# Fitting a helical minibinder to a flavodoxin-like domain

The site on this target, a flavodoxin-like domain-containing protein from Bacillota, posed a problem of mixed chemistry. Aromatic and aliphatic side chains lay close to both acidic and basic ones. Covering nonpolar surface is generally favorable, but taking water away from a charged group is costly unless a suitable partner replaces it, and a binder here faced both situations at once.

The target sequence was: MATKILIAYFSHWGHSQNFAEQIQKLTGGDLFEIKTSTDYPEAHDPCSIQAHQEQLADFRPELTNHVQNMAQYTTVLIGHPIWWYREPMVIRSFWEAYNFTDKKVIPFATSGDVGIANTEKDTKDWLPNADAKPGLRLETHAVEDNVPEIEKWLKKDAVIK

The starting minibinder, 63 residues long, was: IKEIIEALKVILTGIMTLYEKVSDYGWENGMTEEVRETLKALGDIMEALSDIYTDAQREYRAQ

In silico complex, binder last:
Amino acid sequence: MATKILIAYFSHWGHSQNFAEQIQKLTGGDLFEIKTSTDYPEAHDPCSIQAHQEQLADFRPELTNHVQNMAQYTTVLIGHPIWWYREPMVIRSFWEAYNFTDKKVIPFATSGDVGIANTEKDTKDWLPNADAKPGLRLETHAVEDNVPEIEKWLKKDAVIK
Amino acid sequence: IKEIIEALKVILTGIMTLYEKVSDYGWENGMTEEVRETLKALGDIMEALSDIYTDAQREYRAQ
């Protein structure tokens, strides 16, 4: 079977979902929405408070769906909003649920202004046996306006030719 | 390492509270350059402490 691309993402307000969908258009990869039984408030401020509390508690939100046959994927892109300067804790649940040894693993994110460097560091630290590649952060409302930047990034990381 | 983690939790919670207080002050009294610079400095401190805290959590879990 040929090698495949997985595009896994967590999205609360749809911005990281939009980013994942643009990546799918460019790569033909399989989309996977990371789902959790943890309930995040719709309103920004209560959600932000809960996200910070999870981070401080080192909490692992429970995952309610699973990737079928993770072994088939040689490239895994993992997308999320940036919460409190890094990945949402549900992303750590996802990292810990699978074996990423020898896979190319690439973070992507949406944020108002915080860059992706902290998630890139955590990806390397949590997944030391993966081939972690540079990620891309896009401003939350600029995803559809930045398709050329997405394509350039995917070429740089050898996800597409 | 446990005591360092607990101290970092207290500091991060306190800095978040301070950030919110300075932000509220700015919205009520004017987002001056001084207020914006203060919010940026507090944000930078929170980001740096987040990194230190994350490293400490990972080390503690690995034991």

All structures and effects on binding described here were a computational model's predictions, presumably reasonable but never measured. Each design was built on the best one so far, called the baseline, and compared with it. Substitutions always refer to the binder.

## Helix 2 beside target Y85 and R86

The first design made the substitution E47V in helix 2, where the glutamate had rested against target Y85 and hydrogen-bonded to target N118. The variant's predicted grip on the target was looser than before. It could not be placed on the target with confidence, so the valine's contacts were unknown. Losing the hydrogen bond may have mattered, as may valine's modest tendency to form helices. E47 stayed.

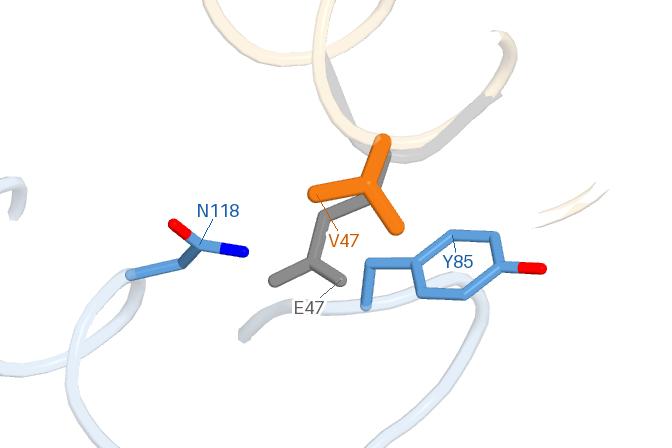
E47V is shown near target Y85 and N118, with the variant laid onto the earlier design's pose, the old side chain in gray, the new one in orange and target residues in blue. Dashes in these pictures mark polar contacts in a single prediction; the text goes by what most predictions agree on, which may be fewer bonds.

D51N changed a helix 2 aspartate that had formed salt bridges with target R86 and K121 and lain against the lysine. In the model, this pushed binding sharply upward, and the design became the baseline. The asparagine hydrogen-bonded to target R86 and N118, while binder M46 lost contact with target W84. Salt bridges are not automatically profitable: a neutral amide probably cost less to remove from water, yet still gave the arginine a partner.

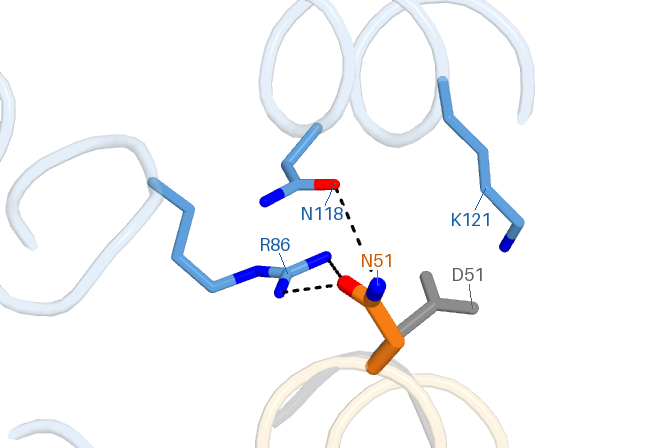
D51N is shown with target R86, N118 and K121.

## Along helices 1 and 2

The next design combined L12T, R58M and R61H. In helix 1, L12 had touched target L56. In helix 2, R58 had lain against target D125 and W126 and bonded to the D125 backbone. R61, although near the like charge of target R60, had held target D58 through packing, a salt bridge and a hydrogen bond to its backbone. Evaluating the trio suggested poorer binding, and it was dropped.

T12 only grazed target H52 and L56, M58 kept the packing without the hydrogen bond, and H61 still touched and bonded to target D58 without a salt bridge. Elsewhere, binder Y53 and Q57 gained bonds to target Q55, while Y53 lost its bond to the target L56 backbone and binder M16 left target W84. Reduced nonpolar contact and lost charge pairing were both plausible causes, but could not be separated.

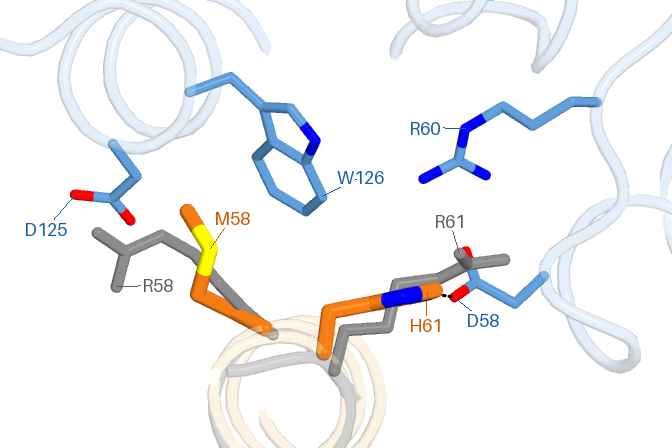
R61H and R58M are shown with target D58, R60, D125 and W126.

G43M added a side chain where a helix 2 glycine had hydrogen-bonded through its backbone to target Y85. The variant was expected to bind far more weakly than the baseline and was discarded. The methionine merely brushed target Y85 and D113, and the backbone bond was gone. Glycine may have allowed a close approach that a long side chain obstructed.

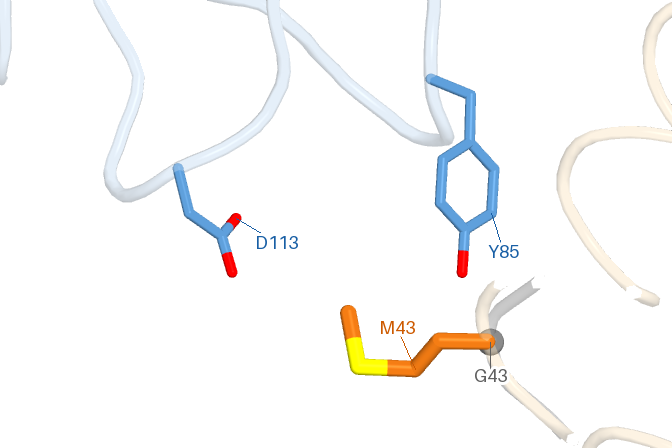
G43M is shown with target Y85 and D113.

S23R replaced a helix 1 serine that had no lasting contact with the target. With this substitution, predicted binding held roughly steady, and the baseline was unchanged. The arginine found no regular partner either, presumably because the position lay outside the interface. Binder R61 stopped packing against target D58, at no evident cost.

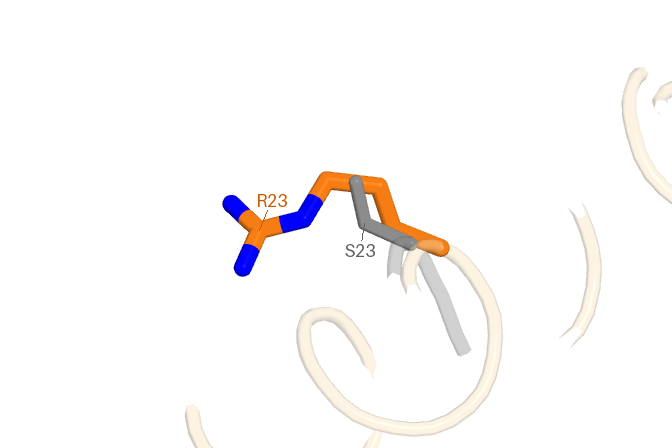
S23R is shown with no target residue close enough to be drawn.

## Around target H52, W84 and Y85

Y19M, M46Y and Y53L came together. Y19, in helix 1, had made no consistent target contact. In helix 2, M46 had leaned on target Y85, and Y53 had touched target L56 and bonded to its backbone. The variant's modelled grip was much tighter than before, and all three substitutions were carried forward.

Y46 lay against target H52, W84 and Y85 and hydrogen-bonded to the histidine. L53 kept the packing against target L56, and M19 had no regular partner at this stage. Binder K9 also gained contact with target L56, and binder Q57 bonded to that leucine's backbone. The broader reach of Y46 was an appealing explanation, but no design isolated its share of the gain.

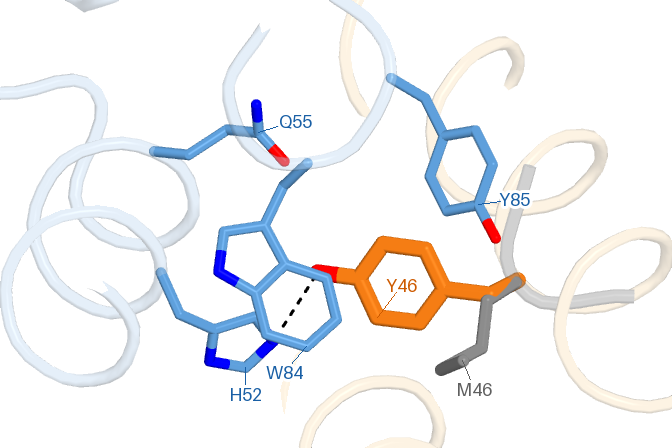
M46Y is shown with target H52, Q55, W84 and Y85.

G43D returned to the glycine, which in this baseline only skimmed target Y85. The substitution drove computed binding steeply downward and was not kept. The aspartate both touched and hydrogen-bonded to target Y85, so its contacts did not explain the loss. Taken with G43M, the result suggested that there was little room for a side chain here, whether nonpolar or charged.

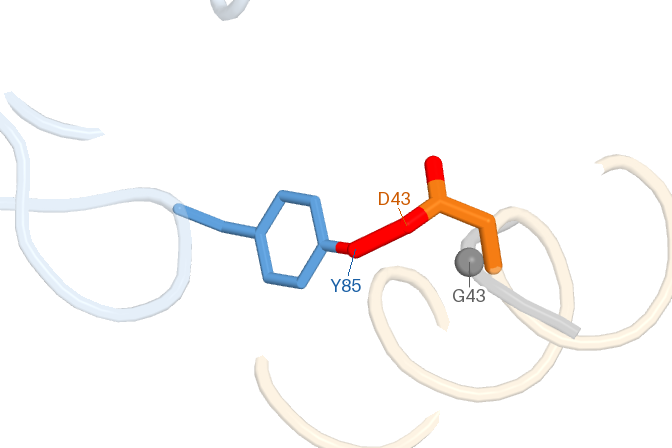
G43D is shown with target Y85.

Y46H, S50T and R58K were three conservative changes in helix 2. Y46 had contacted target H52, W84 and Y85, S50 had hydrogen-bonded to target R86, and R58 had lain against target D125 and W126, forming a salt bridge with the aspartate. Assessing the design suggested much poorer binding, so the baseline stood.

H46 and T50 reproduced their predecessors' contacts, and K58 kept target D125 but lost target W126. Binder G43 and Q57 even gained hydrogen bonds, to target Y85 and the target Q55 backbone respectively. These small shifts did not readily account for so large a drop.

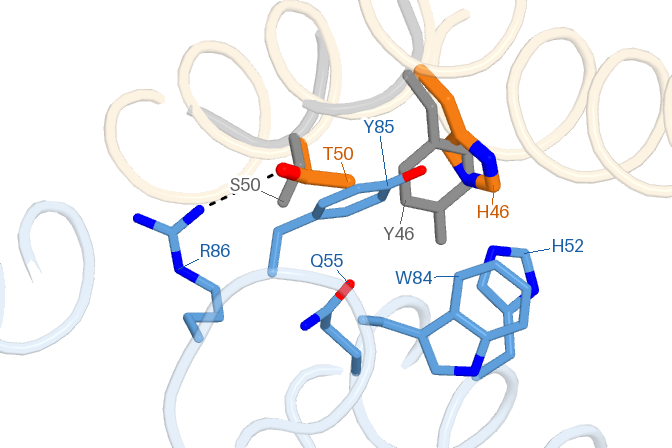
Y46H and S50T are shown with target H52, Q55, W84, Y85 and R86.

Another design joined W27Y, Y46S and Q57V. W27, in helix 1, had no stable target contact, Y46 had spanned the target's aromatic cluster, and Q57 had touched target D58 while bonding to the target L56 backbone. One would have expected this variant to bind far more weakly than the baseline, and it was set aside. Y27 likewise lacked a partner, S46 touched and bonded to target Y85 alone, and V57 kept only the contact with target D58. Withdrawal from target H52 and W84 probably hurt, though the missing backbone bond could also have contributed.

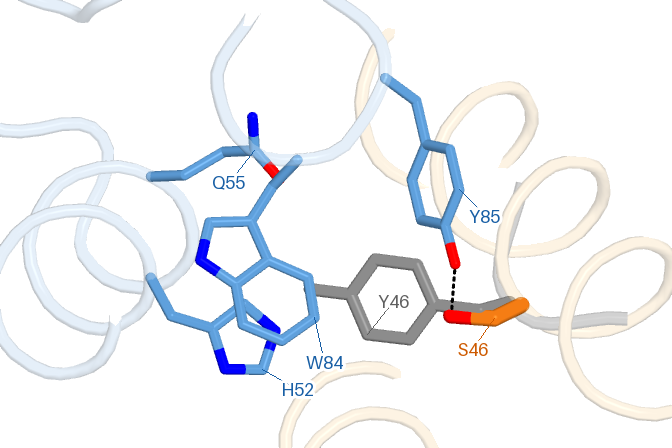
Y46S is shown with target H52, Q55, W84 and Y85.

## The loop carrying target D58 and R60

K9L, N51D and R61E each altered a charge. K9, in helix 1, had rested on target L56, N51 had bonded to target R86, and R61 had paired with target D58. With these substitutions, predicted binding weakened greatly, and none was retained. No reliable arrangement of the complex emerged, so new contacts could not be read. N51D reversed an earlier large gain and was a reasonable suspect, but it had not acted alone in this design.

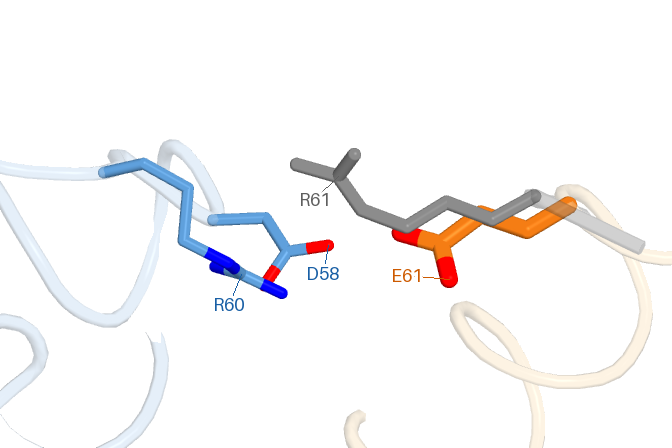
R61E is shown near target D58 and R60, with the variant laid onto the earlier design's pose.

R61E was then made by itself, removing the arginine that had met both the side chain and the backbone of target D58. The variant's computed grip was much looser than before, so R61 remained. The glutamate lost those interactions and put a negative charge beside the target aspartate. Attraction had apparently become repulsion, and nearby target R60 supplied no replacement salt bridge.

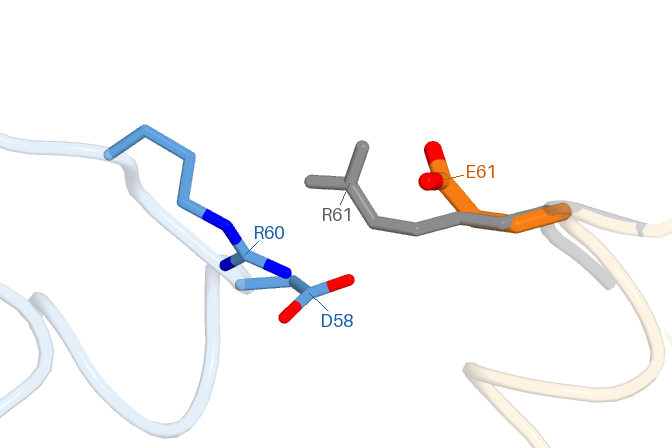
R61E is shown with target D58 and R60.

## Along the target helix from D45 to L56

E20F replaced a helix 1 glutamate that had no persistent contact with the target. This moved predicted binding upward, and the design became the baseline. The phenylalanine settled against target D45 and I49. Nearby, binder T13 gained a hydrogen bond to target H52, and binder M16 reached target I49. The ring seemed to extend the interface over available nonpolar surface, perhaps seating helix 1 more closely.

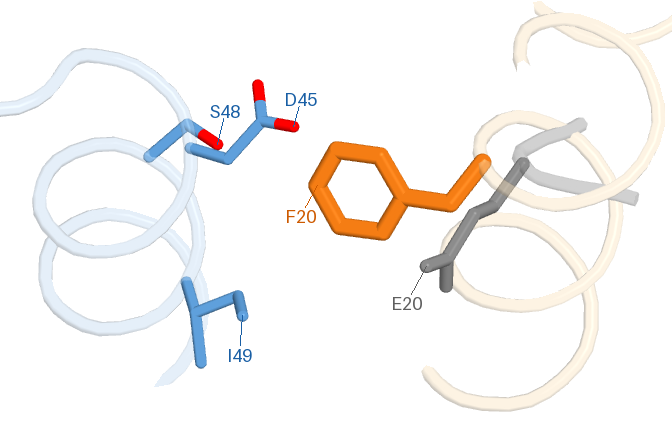
E20F is shown with target D45, S48 and I49.

S50R enlarged the helix 2 serine that had hydrogen-bonded to target R86. The calculation pointed to poorer binding, and the serine stayed. The arginine bonded to target Q55 and lay against target Q55 and R86, but brought its positive charge close to target R86 and R92. Repulsion or crowding probably outweighed the added contact.

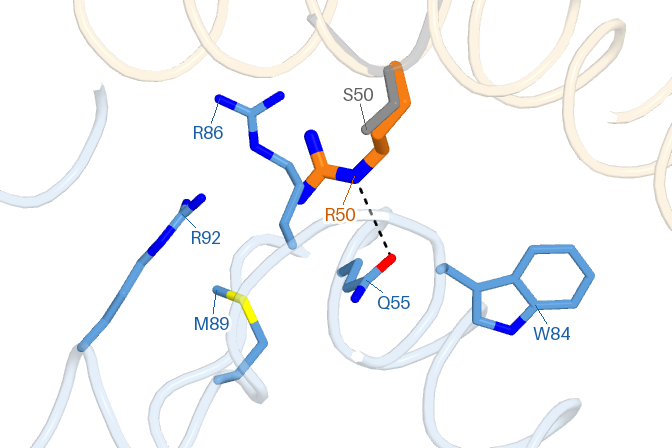
S50R is shown with target Q55, W84, R86, M89 and R92.

K9I, Q57H and R61Y were tried together. K9 had touched target L56, Q57 had linked the target L56 backbone with target D58, and R61 had been salt-bridged and hydrogen-bonded to that aspartate. The variant was expected to bind more weakly than the baseline and was not adopted. I9 and H57 preserved the earlier contacts, whereas Y61 merely rested against target D58. The lost charge pair was the likeliest cause, consistent with the other variants at binder position 61, although this design did not isolate it.

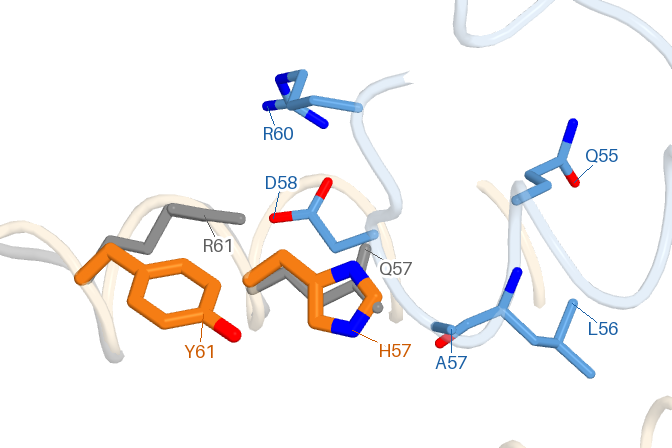
Q57H and R61Y are shown with target Q55, L56, A57, D58 and R60.

Y46E exchanged the tyrosine that had covered target H52, W84 and Y85 and bonded to the histidine. With glutamate there, modelled binding stayed about level, and the baseline kept Y46. E46 still bonded to target H52 and lay against target W84 and Y85, although binder T13 lost its own bond to the histidine. An aromatic ring therefore appeared dispensable if the side chain could reach the same partners. Histidine had also reached them, so the drop in that earlier design may have come from finer geometry or from its companion substitutions.

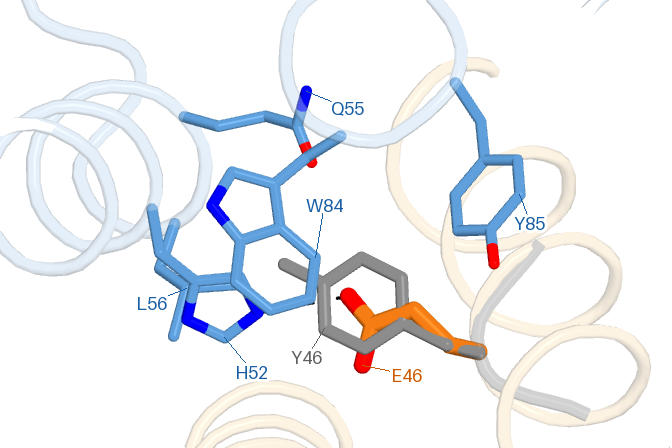
Y46E is shown with target H52, Q55, L56, W84 and Y85.

L12F put a ring in place of the helix 1 leucine that had touched target L56. The predicted grip was looser than before, and L12 was retained. The phenylalanine contacted both target H52 and L56, so no lost contact explained the result. Leucine's shape may simply have suited the space better.

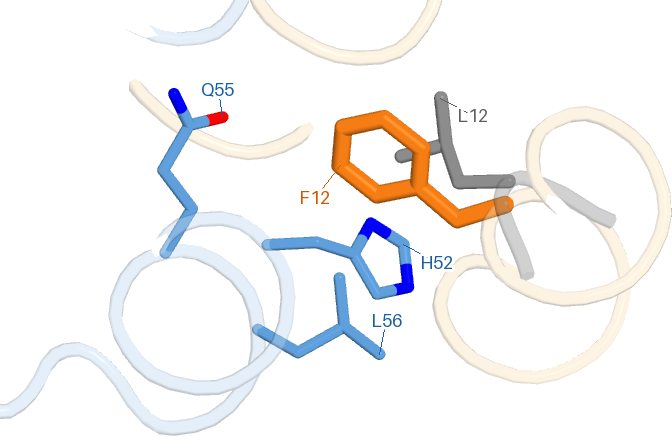
L12F is shown with target H52, Q55 and L56.

## Between target R86 and the helix from N118 to W126

T54N changed a helix 2 threonine that had hydrogen-bonded to target R86 and nestled against target R86 and W126. Basically, this left computed binding where it was, and the baseline did not change. The asparagine still touched target R86 but bonded to target R92 and D122 instead, while binder S50 lost its bond to target R86. The new polar contacts seemed to offset those given up.

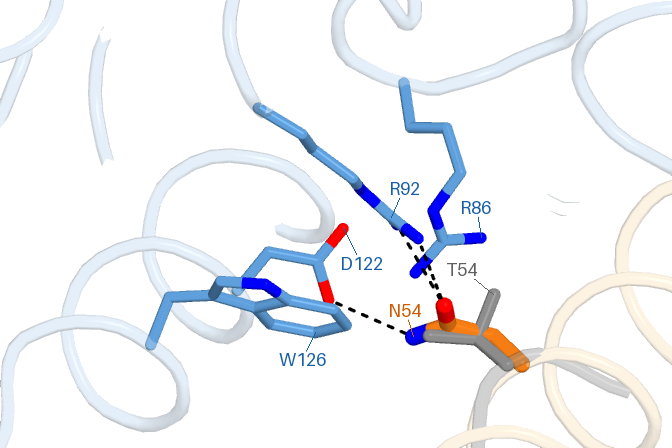
T54N is shown with target R86, R92, D122 and W126.

T54R placed a long, charged side chain where the same threonine had met target R86 and W126. The prediction suggested essentially unchanged binding, so T54 stayed. The arginine formed salt bridges with target D122 and D125 and lay against target R86 and D125, but sat near the positive charges of target R86 and R92. Binder S50 lost its bond to target R86, and binder D55 lost both its salt bridge to target K121 and its unfavorable closeness to target D125. Gains and losses plausibly cancelled. Unlike the arginine at binder position 50, this one had found acidic partners.

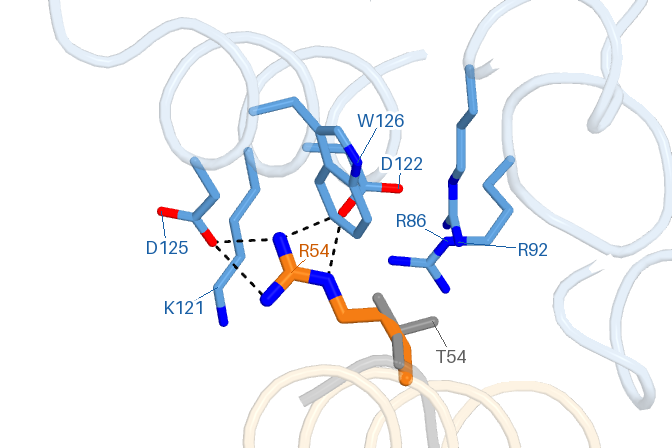
T54R is shown with target R86, R92, K121, D122, D125 and W126.

L12I, N51H and Q57V altered residues that had, respectively, touched target L56, bonded to target R86, and linked the target L56 backbone with target D58. One would have expected this variant to bind far more weakly than the baseline, and it was rejected. I12 scarcely reached target H52 and L56, and V57 only grazed target D58. H51 touched and bonded to target N118 in place of target R86. Binder T54 also stopped packing against that arginine, and binder D55 lost its interactions with target K121 and D125. Contact had thinned in several places, so no single substitution could take the blame.

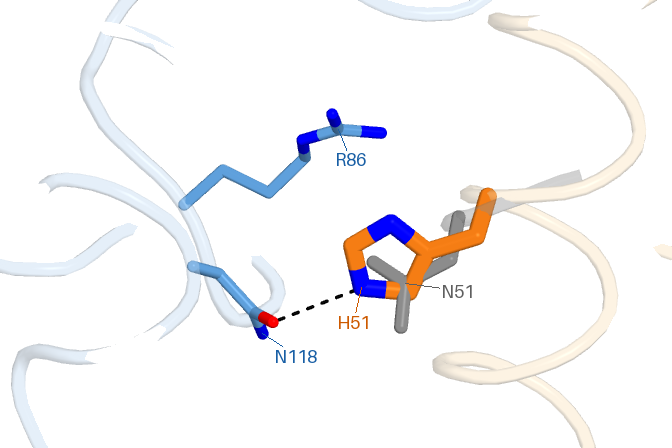
N51H is shown with target R86 and N118.

## The interface as a whole

The best design overall was the baseline established by E20F, which also carried D51N, Y19M, M46Y and Y53L. It was predicted to bind far better than the start, and its interface was modelled with confidence.

Its sequence was: IKEIIEALKVILTGIMTLMFKVSDYGWENGMTEEVRETLKALGDIYEALSNILTDAQREYRAQ

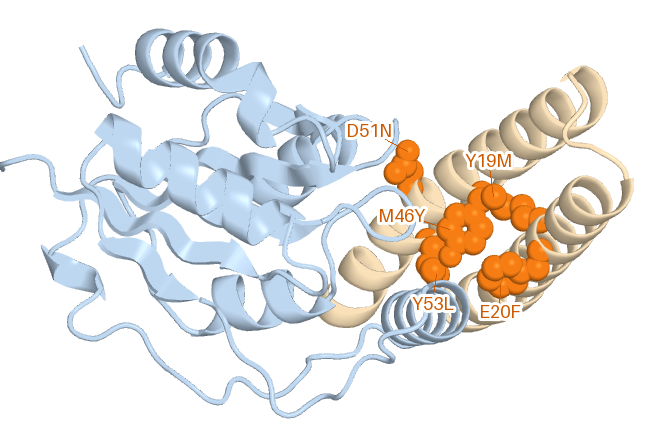
The whole final complex is shown with the target in pale blue, the binder in pale orange and the side chains that differ from the start as orange spheres.

The predictions favored a binder that met the target's nonpolar surface with well-fitted hydrophobic side chains. Binder L12 and L53 covered target L56, binder M16 and M19 lay against target W84, and binder F20 extended the contact to target D45 and I49. Of these, single substitutions supported F20 and L12. At binder position 46, tyrosine and glutamate served about equally, each bonding to target H52 while lying against target W84 and Y85.

Among the binder's polar positions, the predictions favored neutral asparagine at 51 beside target R86, arginine at 61 opposite target D58, glutamate at 47 near target Y85 and N118, and a small serine at 50. Position 54 accepted quite different polar residues, and position 23 tolerated arginine. They argued against adding a side chain at binder position 43, placing an acid at 51 or 61, or using valine at 47, arginine at 50 or phenylalanine at 12.